User: Here is the target, a DUF1801 domain-containing protein from Nocardioides, or possibly one domain of it: MARKFADVESYLASFPDDVRAVLEAVRRAVLRAVPDAEETIAYDMPTYRLDGTALVHFAGWTTFVSLYPMPVFEGALETELAAYRATRGTGRFPLDRPIPYDLIEQVVRAMAAARS

And here is the starting nanobody: QVQLVESGGGLVQAGGSLRLSCAASGSTSNILVTGWYRQAPGKERELVAAIFEDALKYYADSVKGRFTISRDNAKNTVYLQMNSLKPEDTAVYYCNFENYNPNPKDGKSRDYWGKGTPVTVSS

Computed backbone of the complex, before any changes:
């Protein structure tokens, strides 16, 4: 598969320094949640796979970071996610305010745990 | 399961246009991203365009401004409008769907691929 970015490092390097630092922190949050995931690029965005299938992608856009997917949760987790809910399957985290890295880690951990 | 059928390919002169269609059938809810890929002879398959669940779009630099991806959810069909075609656009074009499961206990995400539709751009 020919790709615009060979790996997540080259993807991150394509962003301005301040945005790159945010995306690096998002990457770390994902890897804290799923340290055994295969990190790769799919659809021109950082992609994390468990057991050969995609668990989650993230992407930097002009004014936010997207999380694909961010499924609908129940209870307190979804209450915290409400501010970041773009659609029933997508999270958006605006770049003009602090990114909730611990919440992102919690979401990814919950998705991974539910698959087991 | 999901089955994908591409159509709209063919032979066209440089500067011309084609519209590719990718019709999906089966269980098509919860599609996370749809991509158009292409593979030229002797080359690796490459992403050309994608449309995400939240309607954001990606285009490869080589096609930006010339190609437009769009989706008709009522018909479960994704389109690639290809304008100002160049000989370098000659390839077999494949559509690809990735779904997600809104309840992860019910299954993993999956990729589905079409069989491809050939496009030839003559100079």
């Amino acid at each position: 598969m020919a790709r615009k970015f060979a790996d997540v490092e080259s993807y991150l390097a394509s962003f301005p320094d301040d945005v790159r630092a945010v995306l690096e922190a998002v990457r770390r949050a994902v890897l804290r949640a799923v340290p055994d995931a295969e990190e790769t690029i799919a659809y021109d965005m950082p992609t994390y796979r468990l057991d050969g299938t995609a668990l989650v992608h993230f992407a930097g856009w002009t004014t936010f970071v997207s999380l694909y997917p961010m499924p609908v949760f129940e209870g307190a987790l979804e209450t915290e996610l409400a501010a970041y809910r773009a659609t029933r399957g997508t999270g958006r985290f605006p770049l003009d305010r602090p990114i909730p890295y611990d919440l992102i880690e919690q979401v990814v951990r919950a998705m991974a745990a539910a698959r087991s | 399961q999901v089955q994908l059928v591409e159509s709209g390919g063919g032979l066209v002169q440089a500067g011309g246009s084609l519209r590719l269609s990718c019709a999906a059938s089966g269980s098509t809810s919860n599609i996370l991203v749809t991509g158009w890929y292409r593979q030229a002879p002797g080359k690796e398959r490459e992403l050309v365009a994608a449309i995400f669940e939240d309607a954001l779009k990606y285009y490869a630099d080589s096609v930006k401004g010339r190609f437009t991806i769009s989706r008709d959810n009522a018909k479960n069909t994704v389109y690639l409008q290809m304008n100002s075609l160049k000989p370098e656009d000659t390839a077999v074009y494949y559509c690809n769907f990735e779904n997600y499961n809104p309840n992860p206990k019910d299954g993993k995400s999956r990729d589905y691929w079409g069989k491809g539709t050939p496009v030839t751009v003559s100079s």

Where do they meet?

Expert: Structures and binding effects here are all computed, and none is measured. With both chains numbered sequentially, the nanobody's CDRs cover a target surface that includes Y43, H57, W61, Y68, P69, the T87–T90 loop and R92. Its framework reaches the target's N-terminus.

User: Every change I name is in the binder. Trial 1 makes L32→R, L56→V, Y58→R and F97→S. How does it compare with the start?

Expert: L32 in CDR1 rests on target Y68 and P69. In CDR2, L56 meets target W61 and F64, and Y58 meets D44. F97 in CDR3 only grazes Y43. The variant ranks far worse. R32 adds a hydrogen bond to target H57 and R58 one to D44's backbone, but V56 loses F64, and CDR3 loses contacts with G89 and A114. Those losses may outweigh the new bonds.

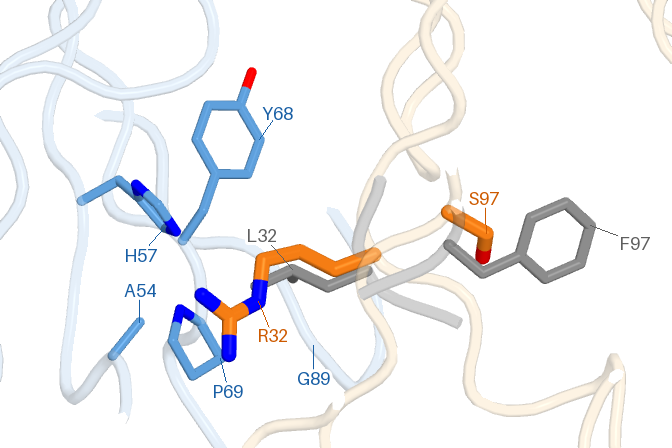
L32→R and F97→S near target H57, Y68 and P69, with old side chains gray, new ones orange and target residues blue. Each close-up shows one of several predicted models, with close polar atoms joined by dashes; the text follows the consensus of the predictions, so the two can differ.

User: Trial 2 combines L32→P, E53→F, L56→V and Y58→F. What happens?

Expert: The new position here is E53 in CDR2, which hydrogen-bonds to target T87 and T90. The set is expected to hurt badly. The pose shifts, P32 loses target Y68, V56 loses F64, and F53 merely leans on R88. A phenyl ring cannot replace the glutamate's bonds, which probably contributes.

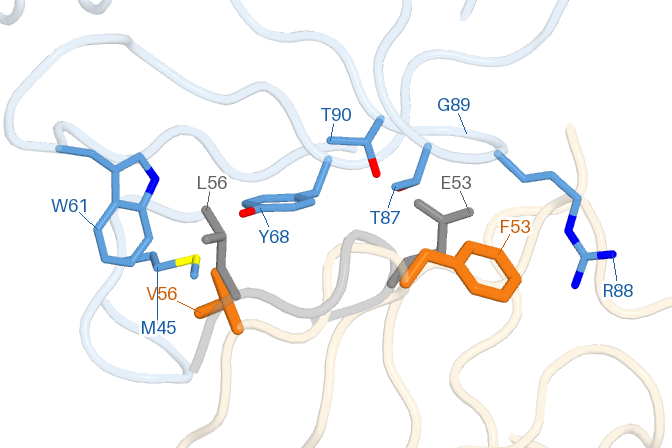
E53→F and L56→V with target W61 and the T87–T90 loop.

User: What about L32→P, N96→L, Y100→R and S109→H in trial 3?

Expert: Besides L32, these are CDR3 positions: N96 bonds to target Y43, Y100 lies against P69 and G89, and S109 bonds to A54's backbone. This design underperforms severely in silico. No reliable pose emerges, so the cause cannot be traced.

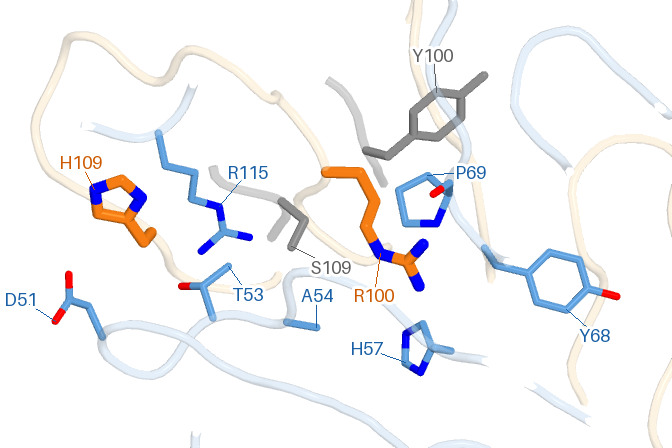
Y100→R and S109→H with target T53, A54, P69 and R115.

User: Trial 4 pairs E53→S with D111→E. How does that fare?

Expert: E53 links target T87 and T90, while D111 in CDR3 hardly reaches Y43. The pair is computed to be strongly unfavorable. S53 keeps only the T90 bond, and E111 stays peripheral. Serine is probably too short to span that target loop.

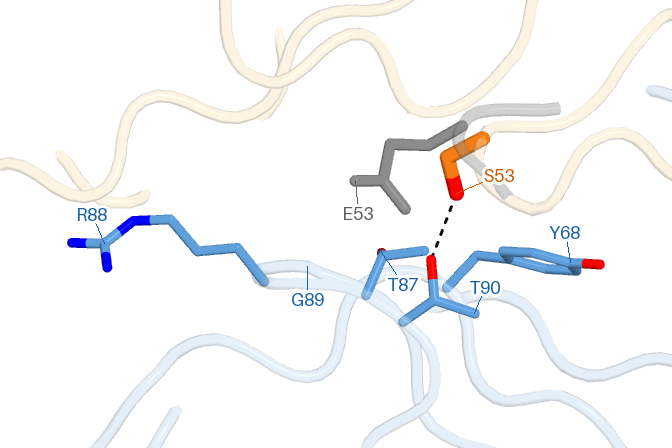
E53→S beside target T87, G89 and T90.

User: And trial 5, F52→M with D106→Y?

Expert: F52 in CDR2 sits among target Y43, M45, W61 and Y68, whereas D106 in CDR3 has no lasting contact. The pair ranks better and becomes the incumbent, so both changes carry forward. M52 keeps all those partners except Y43, and binder Y58 gains a hydrogen bond to target D44. Flexible methionine may fit this hydrophobic patch more easily. Y106 has no stable partner, though its contribution cannot be excluded.

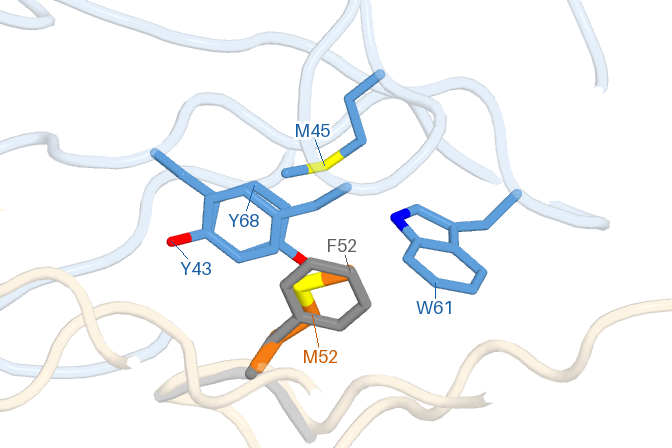
F52→M among target Y43, M45, W61 and Y68.

User: Trial 6 brings G35→A, A50→E, E53→T and P104→H. What follows?

Expert: G35 in CDR1 and A50 in CDR2 brush target Y43, E53 holds the threonine loop, and P104 in CDR3 now touches P71 and F73. The variant ranks far worse than the incumbent. It docks differently, with E50 at target G89, T53 over by Y43 and H57, and H104 free. Removing one carboxylate and adding another near Y43 may disrupt the original fit.

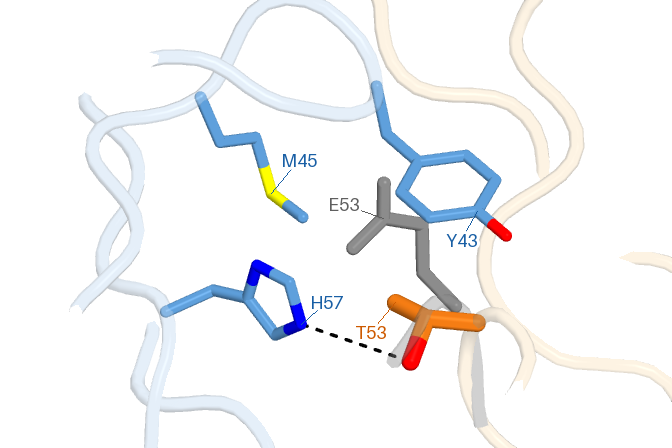
E53→T near target Y43, M45 and H57, with the old binder laid onto the new pose.

User: What do E98→V and S109→I do in trial 7?

Expert: E98 in CDR3 packs against target Y43 and hydrogen-bonds to H57, and S109 bonds to A54's backbone. Together they are expected to hurt greatly. V98 retains only Y43, and I109 presses against target A54, L55 and P69. Hydrophobic contact apparently fails to compensate for the lost polar pairing.

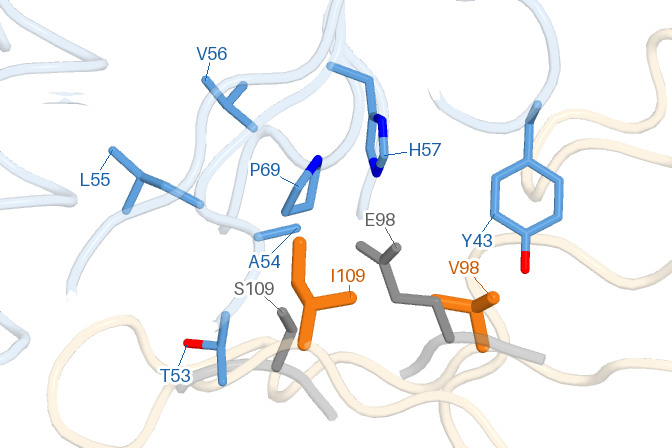
E98→V and S109→I near target Y43, A54, L55 and H57.

User: Trial 8 has L32→F, G35→A, S109→I and D111→G. What is predicted?

Expert: L32 covers target Y68 and P69, S109 holds A54, and G35 and D111 skim Y43. The combination is computed to be very unfavorable. F32 adds target H57, A35 meets Y43 and G111 has no steady partner, while binder E98 stops packing against H57. I109 again trades a bond for bulk, making it a suspect, though it is never tested alone.

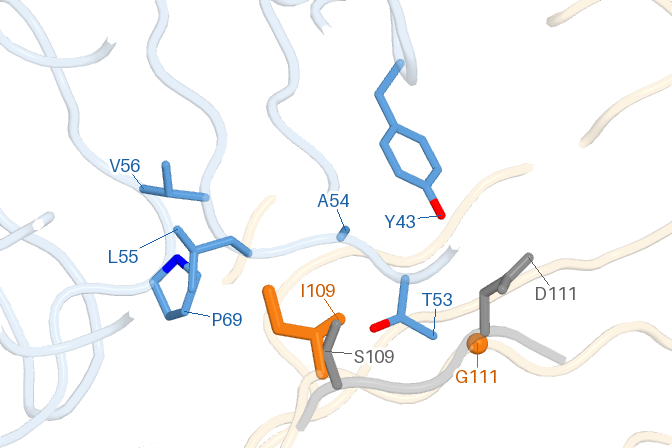
S109→I and D111→G near target Y43, A54, L55 and P69.

User: How about L56→I and S109→G, trial 9?

Expert: L56 contacts target W61 and F64, and S109 has its bond to A54. The variant ranks about level, and the incumbent stays. I56 keeps both aromatic partners, while G109 gives up the bond. That bond thus looks dispensable, suggesting that isoleucine's problem at 109, if any, is size.

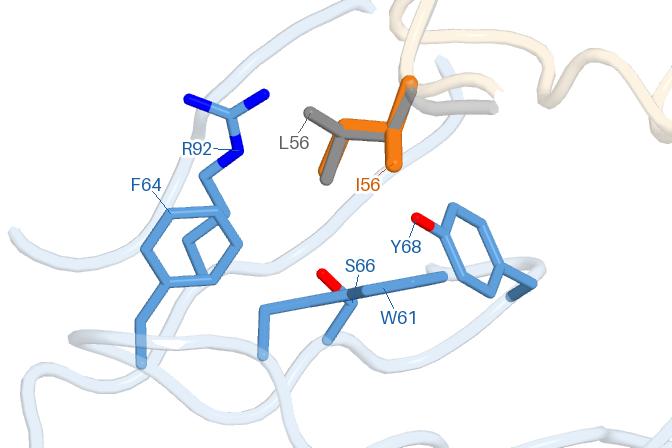
L56→I beside target W61 and F64.

User: Trial 10 makes L32→I, G35→D, L56→K and N96→D. What then?

Expert: The leucines lie on the target's Y68 and W61 patches, while G35 and N96 face Y43. The design underperforms heavily in silico and has no trustworthy pose. New charges against aromatic surfaces could be costly to strip of water, but that is conjecture.

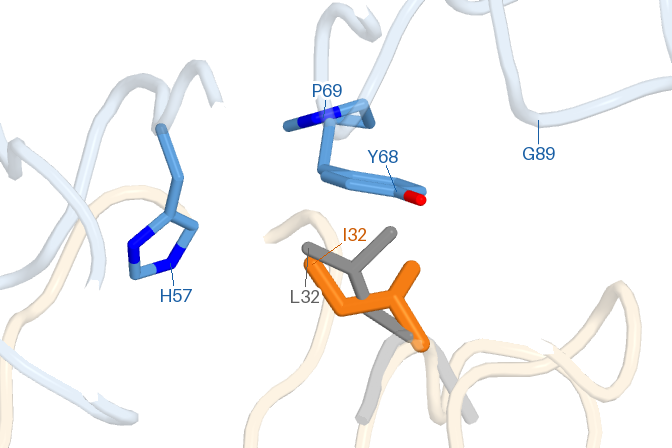
L32→I near target H57, Y68 and P69, with the variant laid onto the earlier pose.

User: And G35→L, D54→N, E98→D and Y100→R in trial 11?

Expert: D54 in CDR2 bonds to target Y68 and forms a salt bridge with R92. G35 borders Y43, E98 bonds to H57, and Y100 covers P69 and G89. This ranks far worse, with the pose too uncertain to interpret. Neutralizing D54 and shortening E98 could each undo a polar anchor.

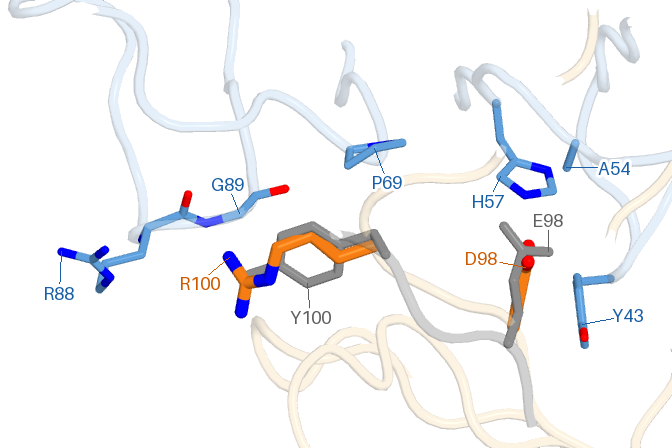
E98→D and Y100→R near target Y43, H57 and P69, with the variant laid onto the earlier pose.

User: Trial 12 tries L32→Y, L56→S, Y58→N and G107→F. How does it do?

Expert: L32 touches target Y68 and P69, L56 touches W61 and F64, and Y58 bonds to D44. G107 in CDR3 has no regular partner. The variant outperforms the incumbent in silico and replaces it, with all four changes kept. F107 settles against target P71, F73, M111 and A114. Y32 adds H57, N58 bonds to Y43's backbone, and S56 retains only W61. Filling a hydrophobic patch from position 107 is a plausible gain, though the changes are not separated.

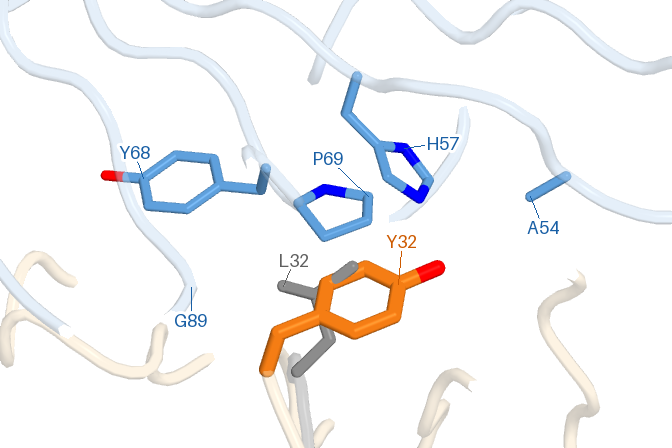
L32→Y beside target H57, Y68 and P69.

User: What of trial 13, A50→I with M52→Y?

Expert: A50 now packs against target Y43, and M52 against M45, W61 and Y68. The pair is expected to hurt. I50 adds target D44 and Y52 bonds to Y43's backbone, but binder E53 loses its bonds to the G89 and T90 backbone. The added bulk may nudge CDR2 out of place.

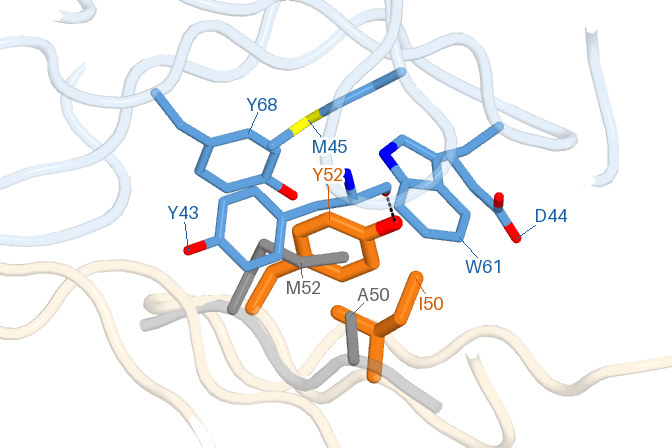
A50→I and M52→Y among target Y43, D44, M45, W61 and Y68.

User: Trial 14 is S56→G, N58→S, Y59→V and F107→Y. What is the result?

Expert: S56 and N58 both touch target W61, Y59 in CDR2 skims K4 and D44, and F107 occupies the P71 patch. The set ranks worse. G56 and S58 largely release W61. Y107 bonds to target L55's backbone and leaves F73 and A114, perhaps redirected by its hydroxyl. Either loss could matter.

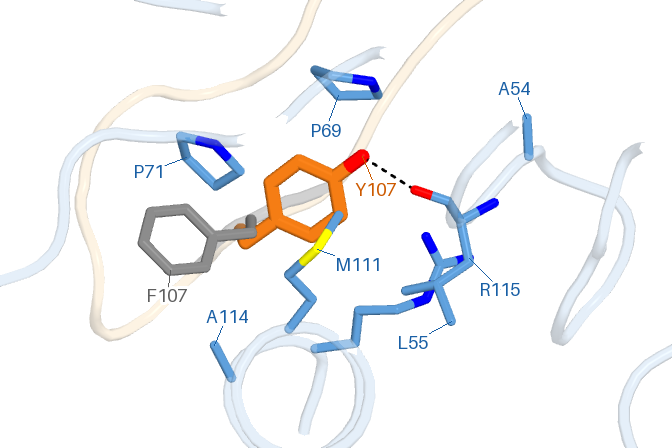
F107→Y near target L55, P71, M111 and A114.

User: And D54→Y with F107→V in trial 15?

Expert: D54 engages target Y68, T90 and R92, and F107 meets P71, F73, M111 and A114. The pair is computed to be unfavorable. Neither replacement keeps a stable contact, and binder E53 loses backbone bonds too. Tyrosine lacks the charge for R92, and valine probably lacks the reach.

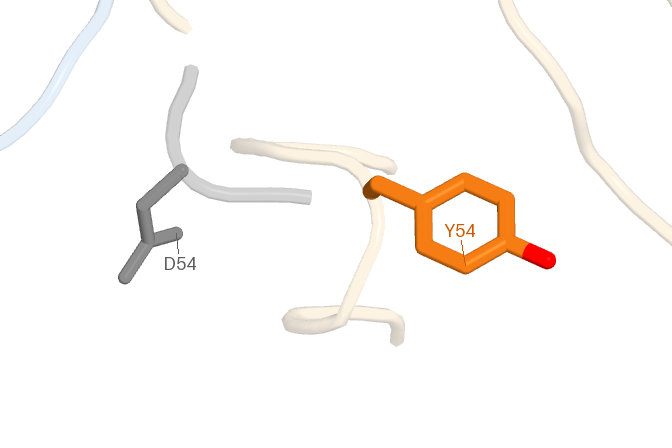
D54→Y with the old binder laid onto the new pose and no target residue close enough to draw.

User: Trial 16 makes M52→N, D54→W, K57→H and N58→M. How does it rank?

Expert: All lie in CDR2: M52 on the target's M45 patch, D54 paired with R92, K57 at the edge of W61, and N58 bonded to Y43's backbone. It ranks far worse, and no dependable pose is found. Swapping hydrophobic and polar roles at 52 and 54 may mismatch both sites.

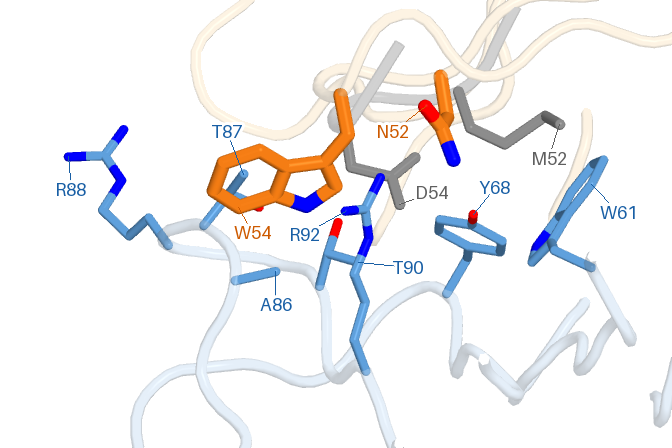
M52→N and D54→W near target W61, Y68 and R92, with the variant laid onto the earlier pose.

User: What do S56→P and N58→R do in trial 17?

Expert: Both old residues touch target W61, and N58 also bonds to Y43's backbone. The pair is expected to hurt substantially. W61 contact survives, but R58 bonds to D44's backbone instead, and binder contacts with target H57 and M1 drop away. Proline's rigidity or arginine's length may distort the fit.

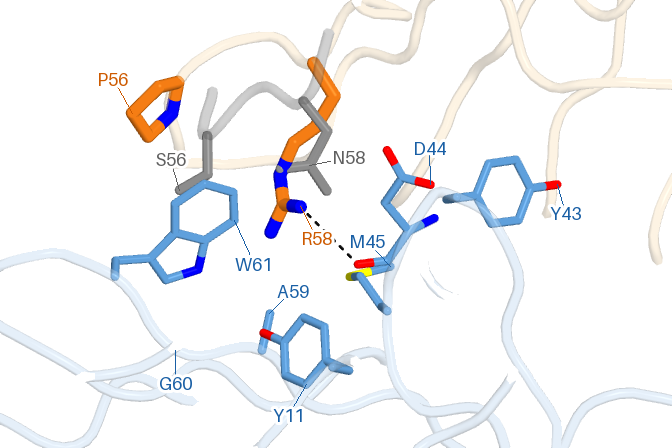
S56→P and N58→R near target Y43, D44 and W61.

User: Trial 18 pairs K57→T with S109→T. Any effect?

Expert: K57 brushes target W61, and S109 now only skims T53, A54, P69 and R115. The computed outcome is essentially unchanged, so neither is kept. T57 remains marginal, and T109 bonds to target A54's backbone, again suggesting that this bond matters little.

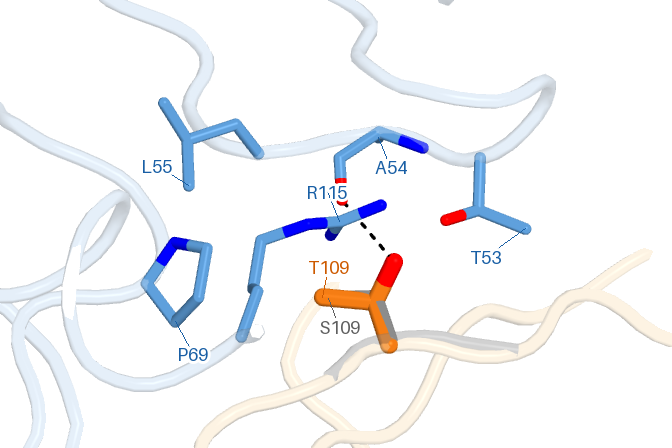
S109→T near target T53, A54, P69 and R115.

User: And trial 19, M52→P with E53→S?

Expert: M52 contacts target M45, W61 and Y68, and E53 bonds along the T87–T90 loop. The variant underperforms in silico. P52 loses W61, and S53 bonds to T90 and R88's backbone but misses T87. Both replacements seem too short.

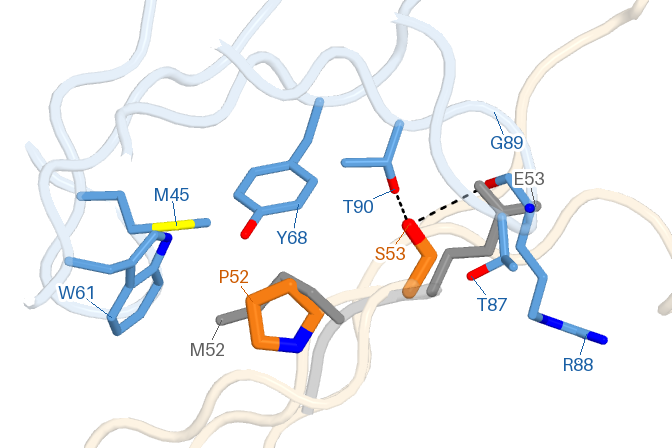
M52→P and E53→S with target M45, W61, Y68 and the T87–T90 loop.

User: Which design comes out best?

Expert: The one from trial 12, carrying L32→Y, F52→M, L56→S, Y58→N, D106→Y and G107→F. It ranks better than the start, with a confidently predicted interface: QVQLVESGGGLVQAGGSLRLSCAASGSTSNIYVTGWYRQAPGKERELVAAIMEDASKNYADSVKGRFTISRDNAKNTVYLQMNSLKPEDTAVYYCNFENYNPNPKYFKSRDYWGKGTPVTVSS

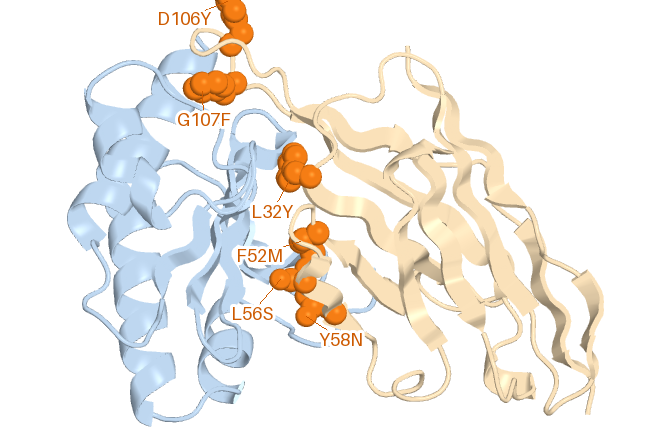
The final complex, with target pale blue, binder pale orange and side chains that differ from the start as orange spheres.

User: So what does this target want from a binder?

Expert: The predictions favor acidic anchors surrounded by well-fitted packing. The anchors are binder E53 for target T87 and T90, D54 for target Y68 and R92, and E98 for target H57 and Y43. Every variant replacing one ranks worse, though always alongside other changes.

For packing, they favor flexible, hydrophobic M52 against target M45, W61 and Y68, aromatic Y32 and Y100 around target P69, and F107 against target P71, F73, M111 and A114. Modest polar residues at binder 56 and 58 suit the edge of target W61, and binder N96 supplies a bond to Y43.

They disfavor bulk or charge at binder 35 and 50, large residues at 109, proline at 32, 52 or 56, and arginine at 58 or 100, although these warnings all come from combined changes. New contacts seldom help in these models when they cost existing anchors.